Biochemist: What is the target, and where does the binder sit?

Structural biologist: It is aberrant root formation protein 4 from Arachis, possibly just one domain. The site is mostly helical, with hydrophobic side chains among polar and charged ones. All structures here are computer models, and the binding effects are predicted from them, not measured.

Biochemist: The target sequence is: MSSMSGGSETVSFQASETQNTIQRILQSCSKLVEAGDIHESDSTISELVKFLDSLSDAALSDPNNEPAQNDAFDALNEIHQYICSPSLAQEAVDALSFELPKAVSKFAGISNRFLDKAISIIDQFLEKCGPRDMLSILCNTLGYSSNMTKAASYILPPLSGLSKVFTSIKRRHFEQVQVAVPIILNVLKAVALDSDDADDAELESVFHRAVGIANSIYEVCNKLVC

The starting minibinder, our first reference, is: MSKKKKKKKKIKKKLKKAKKLLKKAKKLLKKIPNKKEKIKASIKLAPIFIAMAFVISEAEESPDFEKEFQESLKEAEKIIDELEKK

Structure prediction before any mutation:
């Protein structure tokens, strides 16, 4: 009973308490970013990441703990709605884009609805930041997620984002691709080595995304010979 | 024939080989009755297909890139040949 004894916030609170906490931290982060206060905004983002980590850990430690599951999903919903807001300043989006993909990807191991929500949040960062800016960020997220036990779940959100980035890749972007491809290959090789413990559906999704990336690169190659 | 035309012809040939191999692998994977064996083979092939695509995309005719392409091709063929032996 190790993790649940320490995670009372995720078990003892209603969804409105978790949503209020997320809202307060995000609003504080937005104000600090707009004011140019880099040190305080970094501290606030770190606080957000720690809170999200506590929620994902609680939900992962007991799959039957519905309050912990609901708290975790409410937190992702709140983040998704915040990033989707058209009034959110681009500087706030950019500041969050470095750390939030990593934090939300940890939720992917909980269940399919969390995986889908993590992907949706990353898609929203892609929409607002663009594929070129997100390429390096998603590679960093992928590498971070690959260090987790049974990594297949945790790499799917950044890998899904990367497959979408690659659909917009042109020949002129290949300097960035040269940095990205070795990272992707190392992660996929690591997942393949540990695949016996991974869920079959998750591994099929990893394969699907990887083939998509390969096909996107083939499309650029087609233009070289056509 | 100019160097530019020879380069395009080599890229086109490698591209055809890589795409043909990908299609063959996907067809064989559909035939595997053991779901776990199918998935293990798929996840091993995934990085190899990306590596082949990337080496082709470098478009540079050097011994190093040619070697990398042939090594990736051989590795993929080995996995596919093992699948055919069932």
């Amino acid at each position: 009973m190790s993790s649940m004894s320490g995670g009372s916030e995720t078990v003892s609170f209603q969804a409105s308490e978790t949503q209020n906490t997320i809202q307060r931290i995000l609003q504080s982060c937005s104000k600090l970013v707009e004011a140019g206060d880099i040190h305080e905004s970094d501290s606030t983002i770190s606080e957000l990441v720690k809170f999200l980590d506590s929620l994902s850990d609680a939900a992962l430690s007991d799959p039957n703990n519905e309050p912990a599951q609901n708290d975790a999903f409410d937190a992702l919903n709140e983040i998704h709605q915040y990033i989707c807001s058209p009034s959110l300043a681009q500087e706030a989006v950019d500041a969050l884009s470095f750390e939030l993909p990593k934090a939300v990807s940890k939720f992917a191991g909980i269940s399919n609805r969390f995986l889908d929500k993590a992907i949706s949040i990353i898609d929203q960062f892609l929409e607002k930041c663009g594929p070129r800016d997100m390429l390096s960020i998603l590679c960093n997220t992928l590498g971070y997620s690959s260090n987790m036990t049974k990594a297949a779940s945790y790499i799917l959100p950044p890998l899904s984002g990367l497959s979408k980035v690659f659909t917009s890749i042109k020949r002129r972007h290949f300097e960035q691709v040269q940095v990205a491809v070795p990272i992707i290959l190392n992660v996929l090789k690591a997942v393949a080595l540990d695949s016996d413990d991974a869920d079959d559906a998750e591994l099929e999704s990893v394969f699907h995304r990887a083939v998509g990336i390969a096909n996107s690169i083939y499309e650029v190659c087609n233009k070289l010979v056509c | 024939m100019s160097k530019k035309k020879k380069k395009k012809k080599k890229i086109k040939k490698k591209l055809k080989k890589a795409k043909k191999l990908l299609k063959k692998a996907k067809k064989l994977l559909k035939k595997i009755p053991n779901k776990k064996e199918k998935i293990k083979a798929s996840i091993k092939l995934a990085p190899i297909f990306i590596a082949m695509a990337f080496v082709i995309s470098e478009a540079e005719e050097s011994p190093d890139f040619e070697k990398e392409f042939q090594e990736s091709l051989k590795e993929a063929e080995k996995i596919i040949d093992e699948l055919e032996k069932k």

The first step is K36R/A46I/E58H. Binder K36 forms a salt bridge with target D200, A46 grazes F207 and A210, and E58 hydrogen-bonds to Q178. What is the predicted effect on binding?

Structural biologist: Decline, a large one. I46 reaches target A210 and V211, but both polar links fade, and binder I43 loses L203 and V206. Added bulk may displace the second helix, though no single mutation can be blamed.

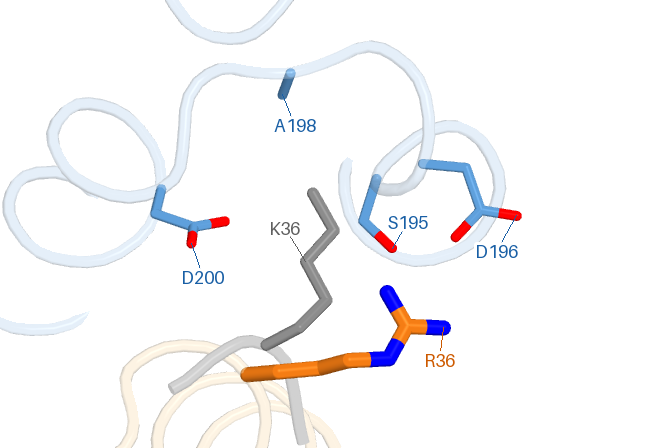
K36R near target D196 and D200, with old side chains gray, new ones orange and target residues blue. Here and below, any dashes link polar atoms that lie close in one sampled model; the text follows the consensus of the predictions, so the two can differ.

Biochemist: Binder F54 lies against target V177, Q178 and V181. Which is predicted to bind more tightly, F54D or the reference?

Structural biologist: The reference, by far. The variant has no reliable placement. In this background, trading a ring for a charge beside valines may cost too much.

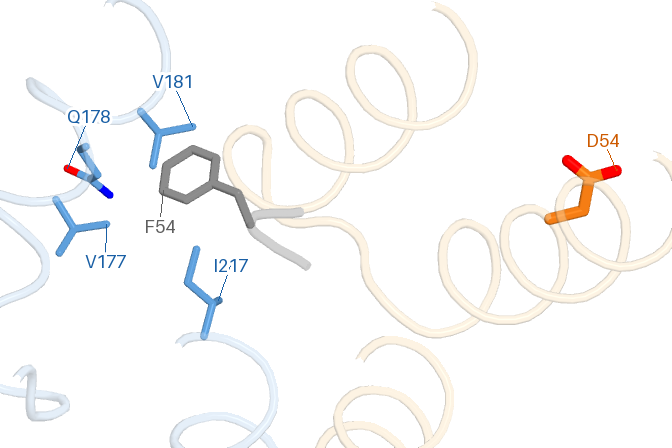
F54D overlaid on the reference pose, near target V177, Q178 and V181.

Biochemist: Consider K19E/E60I/A76L. Binder K19 touches target Y218 and hydrogen-bonds to N222, while E60 and A76 have no steady partners. Is predicted binding lower or higher?

Structural biologist: Much lower. E19 hydrogen-bonds to Y218 and I60 meets C221 and L224, but binder L15 and A18 lose contacts. Disturbance of the first helix may outweigh the gains.

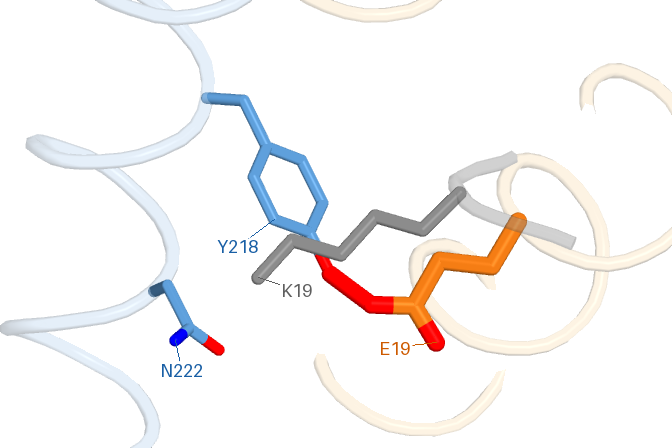
K19E beside target Y218 and N222.

Biochemist: Binder I56 rests on target C221. Which way does computed binding move with I56K?

Structural biologist: Sharply downward, with no trustworthy pose. Lysine probably puts a charge where nonpolar packing is needed.

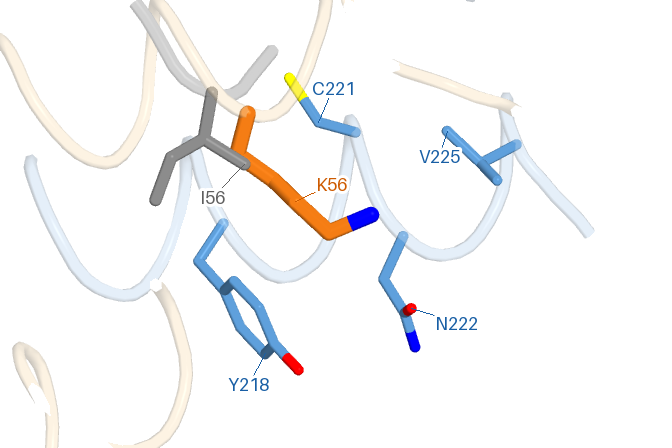
I56K near target Y218, C221 and V225.

Biochemist: Binder K40 forms a salt bridge with target D196. Is K40L expected to be tolerated without loss of affinity?

Structural biologist: No, predicted affinity falls steeply and the placement becomes uncertain. Leucine cannot pair with aspartate, which may matter here.

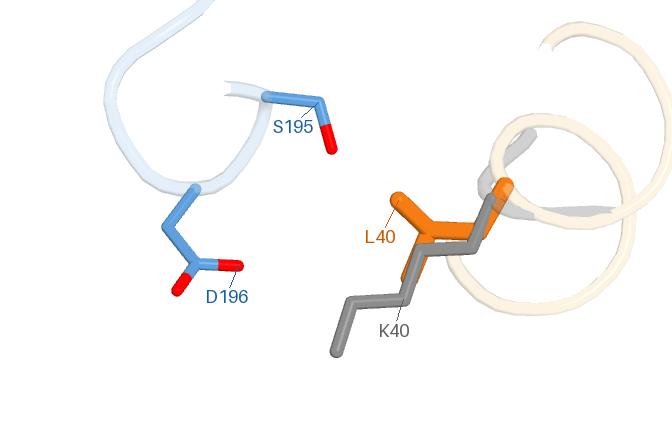
K40L beside target S195 and D196.

Biochemist: E58N alters the binder's hydrogen-bond partner for target Q178. A verdict on the predicted consequence?

Structural biologist: Improvement. N58 only brushes Q178 in this model, but binder K19 gains a salt bridge to E219, F49 a backbone hydrogen bond to Y218, and F54 a contact with P182. Some other contacts lapse. The shorter, neutral side chain may let the binder settle differently. This becomes the reference.

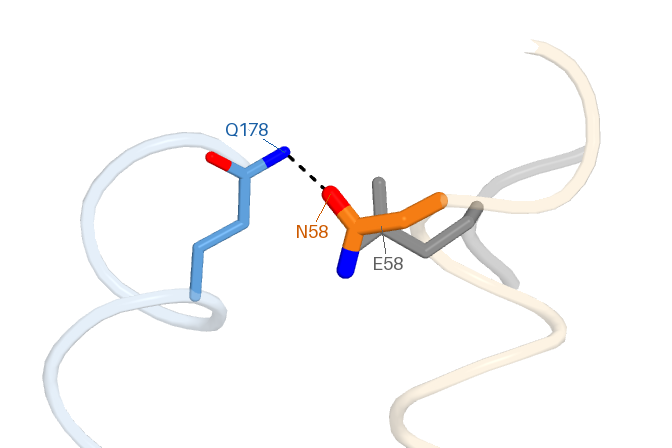
E58N beside target Q178.

Biochemist: Binder I39 lies against target D200 and L203. Does I39P or the reference bind more tightly in the models?

Structural biologist: The reference, by a wide margin. No convincing pose emerges. Proline lacks the backbone amide hydrogen a helix uses, so it probably distorts the second helix as well as removing packing.

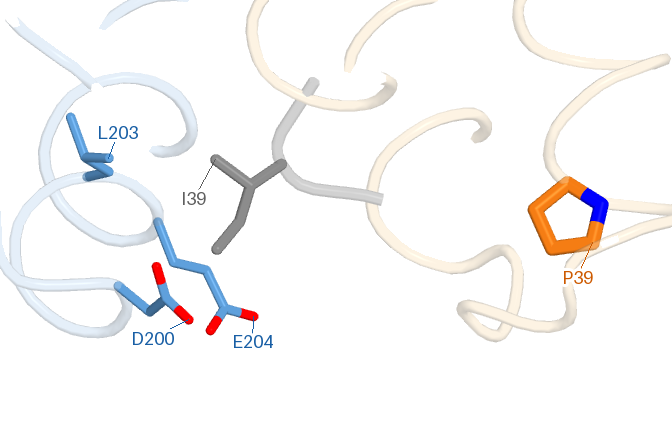
I39P overlaid on the reference pose, near target D200, L203 and E204.

Biochemist: Binder I50 nestles among target L185, L188, A210 and I213. Is expected binding lower or higher after I50T?

Structural biologist: Lower. Threonine keeps the leucines but loses A210 and I213. It seems too short and polar to bridge this hydrophobic groove between target helices.

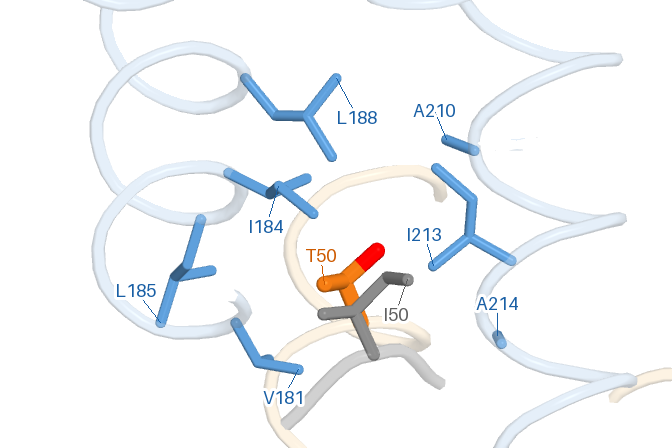
I50T among target L185, L188, A210 and I213.

Biochemist: Binder L15 touches target Y218, C221 and N222. Where does L15I take predicted binding?

Structural biologist: Upward. I15 holds C221 and N222, while binder I43, P47 and A53 pick up V191, L188 and A214. Branching nearer the backbone may subtly improve how the whole binder seats. L15I joins E58N in the reference.

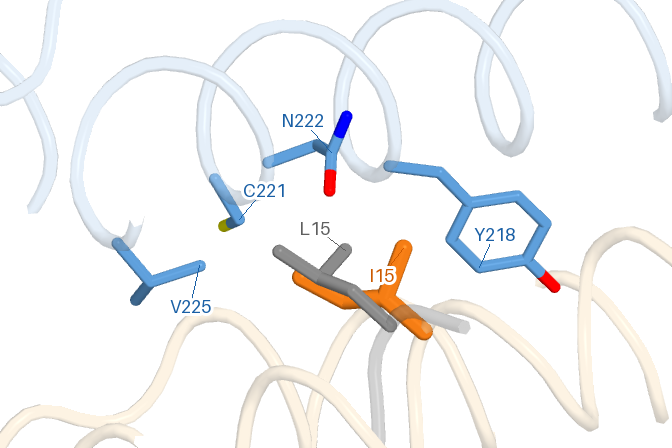
L15I near target Y218, C221 and N222.

Biochemist: Binder P47 sits against target L188 and K189. Is P47I tolerated, going by computed affinity?

Structural biologist: No, predicted affinity drops. Isoleucine keeps both partners, but binder I43 loses V191, and I50 loses L188 and I213. Proline's compactness, or a bend it induces, may keep those neighbors seated.

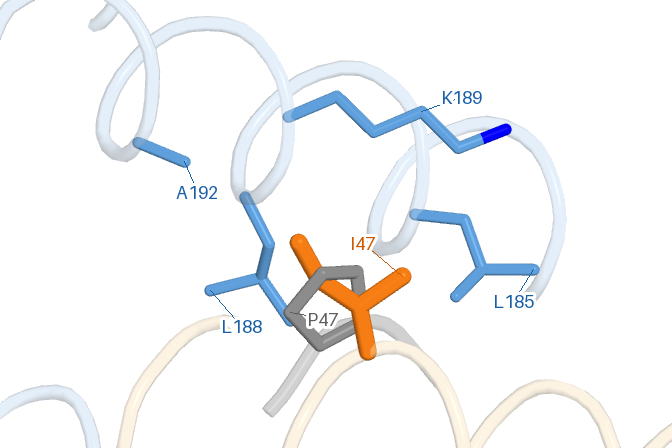
P47I beside target L188 and K189.

Biochemist: Next is L29F/S42G/F54D. Binder L29 and S42 both touch target F207, and F54 now contacts Q178, V181 and P182. The predicted effect?

Structural biologist: Improvement, and all three enter the reference. F29 stays on F207, G42 hardly reaches it, and D54 keeps V181. Binder L22 gains N215 and K26 gains V211. Glycine may make room for the aromatic rings to meet, but credit cannot be assigned. F54D alone was strongly unfavorable in the starting design, so its effect apparently depends on context, or the other mutations outweigh it.

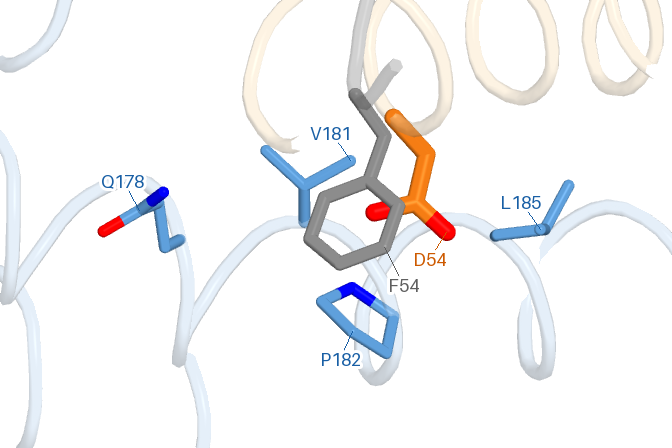
F54D near target Q178, V181 and P182.

Biochemist: Now K40N/G42I/A46D. Binder K40 has no steady partner at this point, G42 skims target F207, and A46 rests against it. Which has the tighter predicted binding, variant or reference?

Structural biologist: The reference, by a long way. The variant adopts a different pose, with N40 on target L193, I42 on A210, V211 and A214, and D46 hydrogen-bonded to Y218. Bulk and charge beside F207 may be incompatible with the earlier fit.

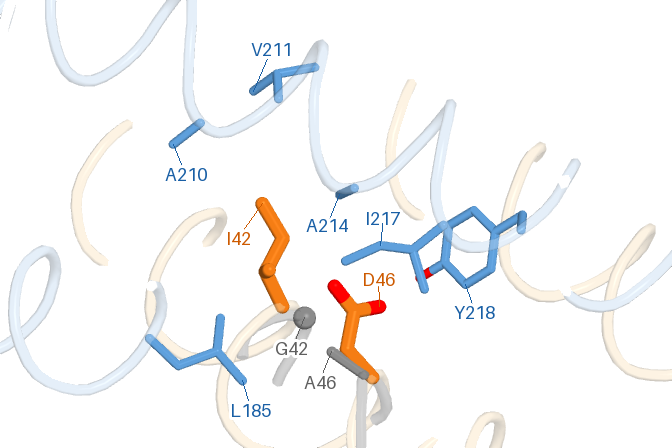
A46D and G42I with the reference binder overlaid, near target A210, V211, A214 and Y218.

Biochemist: Binder L22 contacts target V211, N215 and Y218. Lower or higher modelled binding with L22N?

Structural biologist: Far lower. N22 hydrogen-bonds to N222 instead, and binder K12, K26 and K36 lose packing contacts. Losing a hydrophobic anchor probably lets the binder slide.

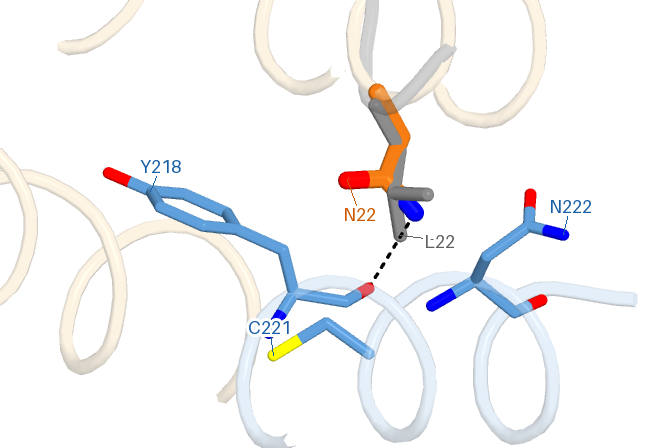
L22N with the reference binder overlaid, near target Y218 and N222.

Biochemist: Take K19G/A51G/E61A. Binder K19 lies along target Y218 and pairs with E219, A51 touches L185, and E61 grazes Q178. Which direction does predicted binding go?

Structural biologist: Steeply downward. The salt bridge disappears, the glycines scarcely reach Y218 and L185, and A61 has no steady partner. Lost contacts and floppier helices could both contribute.

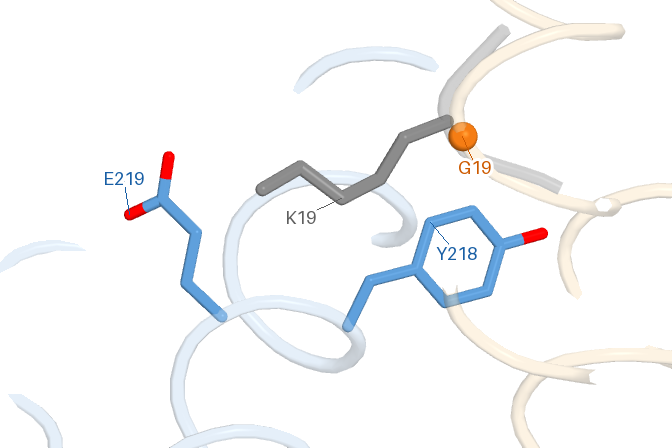
K19G beside target Y218 and E219.

Biochemist: Binder A18 also touches target Y218. Is A18G predicted to be tolerated?

Structural biologist: Yes, with computed affinity essentially unchanged. G18 makes only faint contact, and binder F49 loses its hydrogen bond to Y218, but K8, K12 and L22 gain V225, C226 and A214. The changes may cancel out. The reference keeps A18.

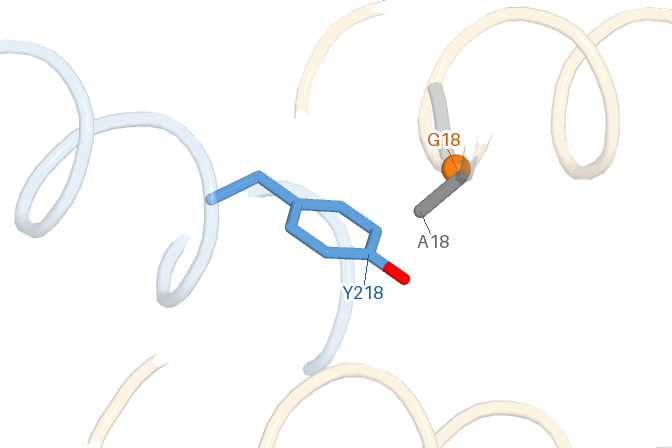
A18G beside target Y218.

Biochemist: Which design comes out best overall?

Structural biologist: The one carrying L15I/L29F/S42G/F54D/E58N. It is predicted to bind far better than the start, and its interface is modelled with confidence.

Its sequence is: MSKKKKKKKKIKKKIKKAKKLLKKAKKLFKKIPNKKEKIKAGIKLAPIFIAMADVISNAEESPDFEKEFQESLKEAEKIIDELEKK

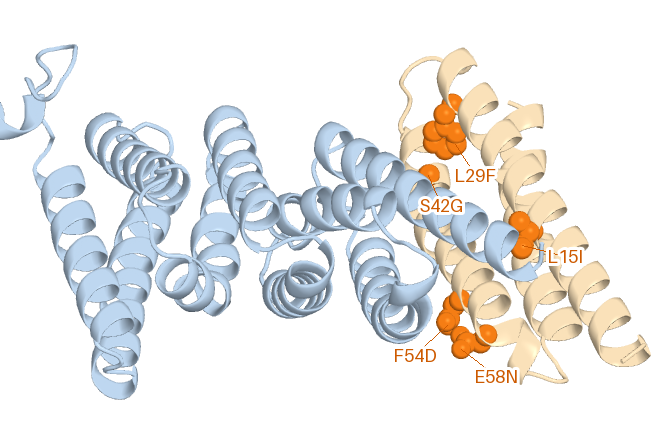
The final complex, with the target pale blue, the binder pale orange and the mutated side chains as orange spheres.

Biochemist: So what does this target want from a binder?

Structural biologist: The predictions favor nonpolar side chains along two binder helices. On the second, I39 and I43 cover target L203 and its surroundings, compact P47 meets L188, I50 fills the groove between L185 and I213, and I56 lies on Y218 and C221. On the first, isoleucine beats leucine at 15, and L22 covers V211 and Y218. F29 against target F207, with small residues at 42 and 46, is favored, though only tested in combinations.

Polar partners complete the final model: binder K19 with target E219, K36 with D200, and N58, preferred over glutamate, hydrogen-bonded to Q178. The methyl group of binder A18 looks dispensable.

The models argue against polar replacements at binder 22, 50 and 56, proline at 39, leucine at 40 and isoleucine at 47. Aspartate at 54 is favored only in the company it has in the final design.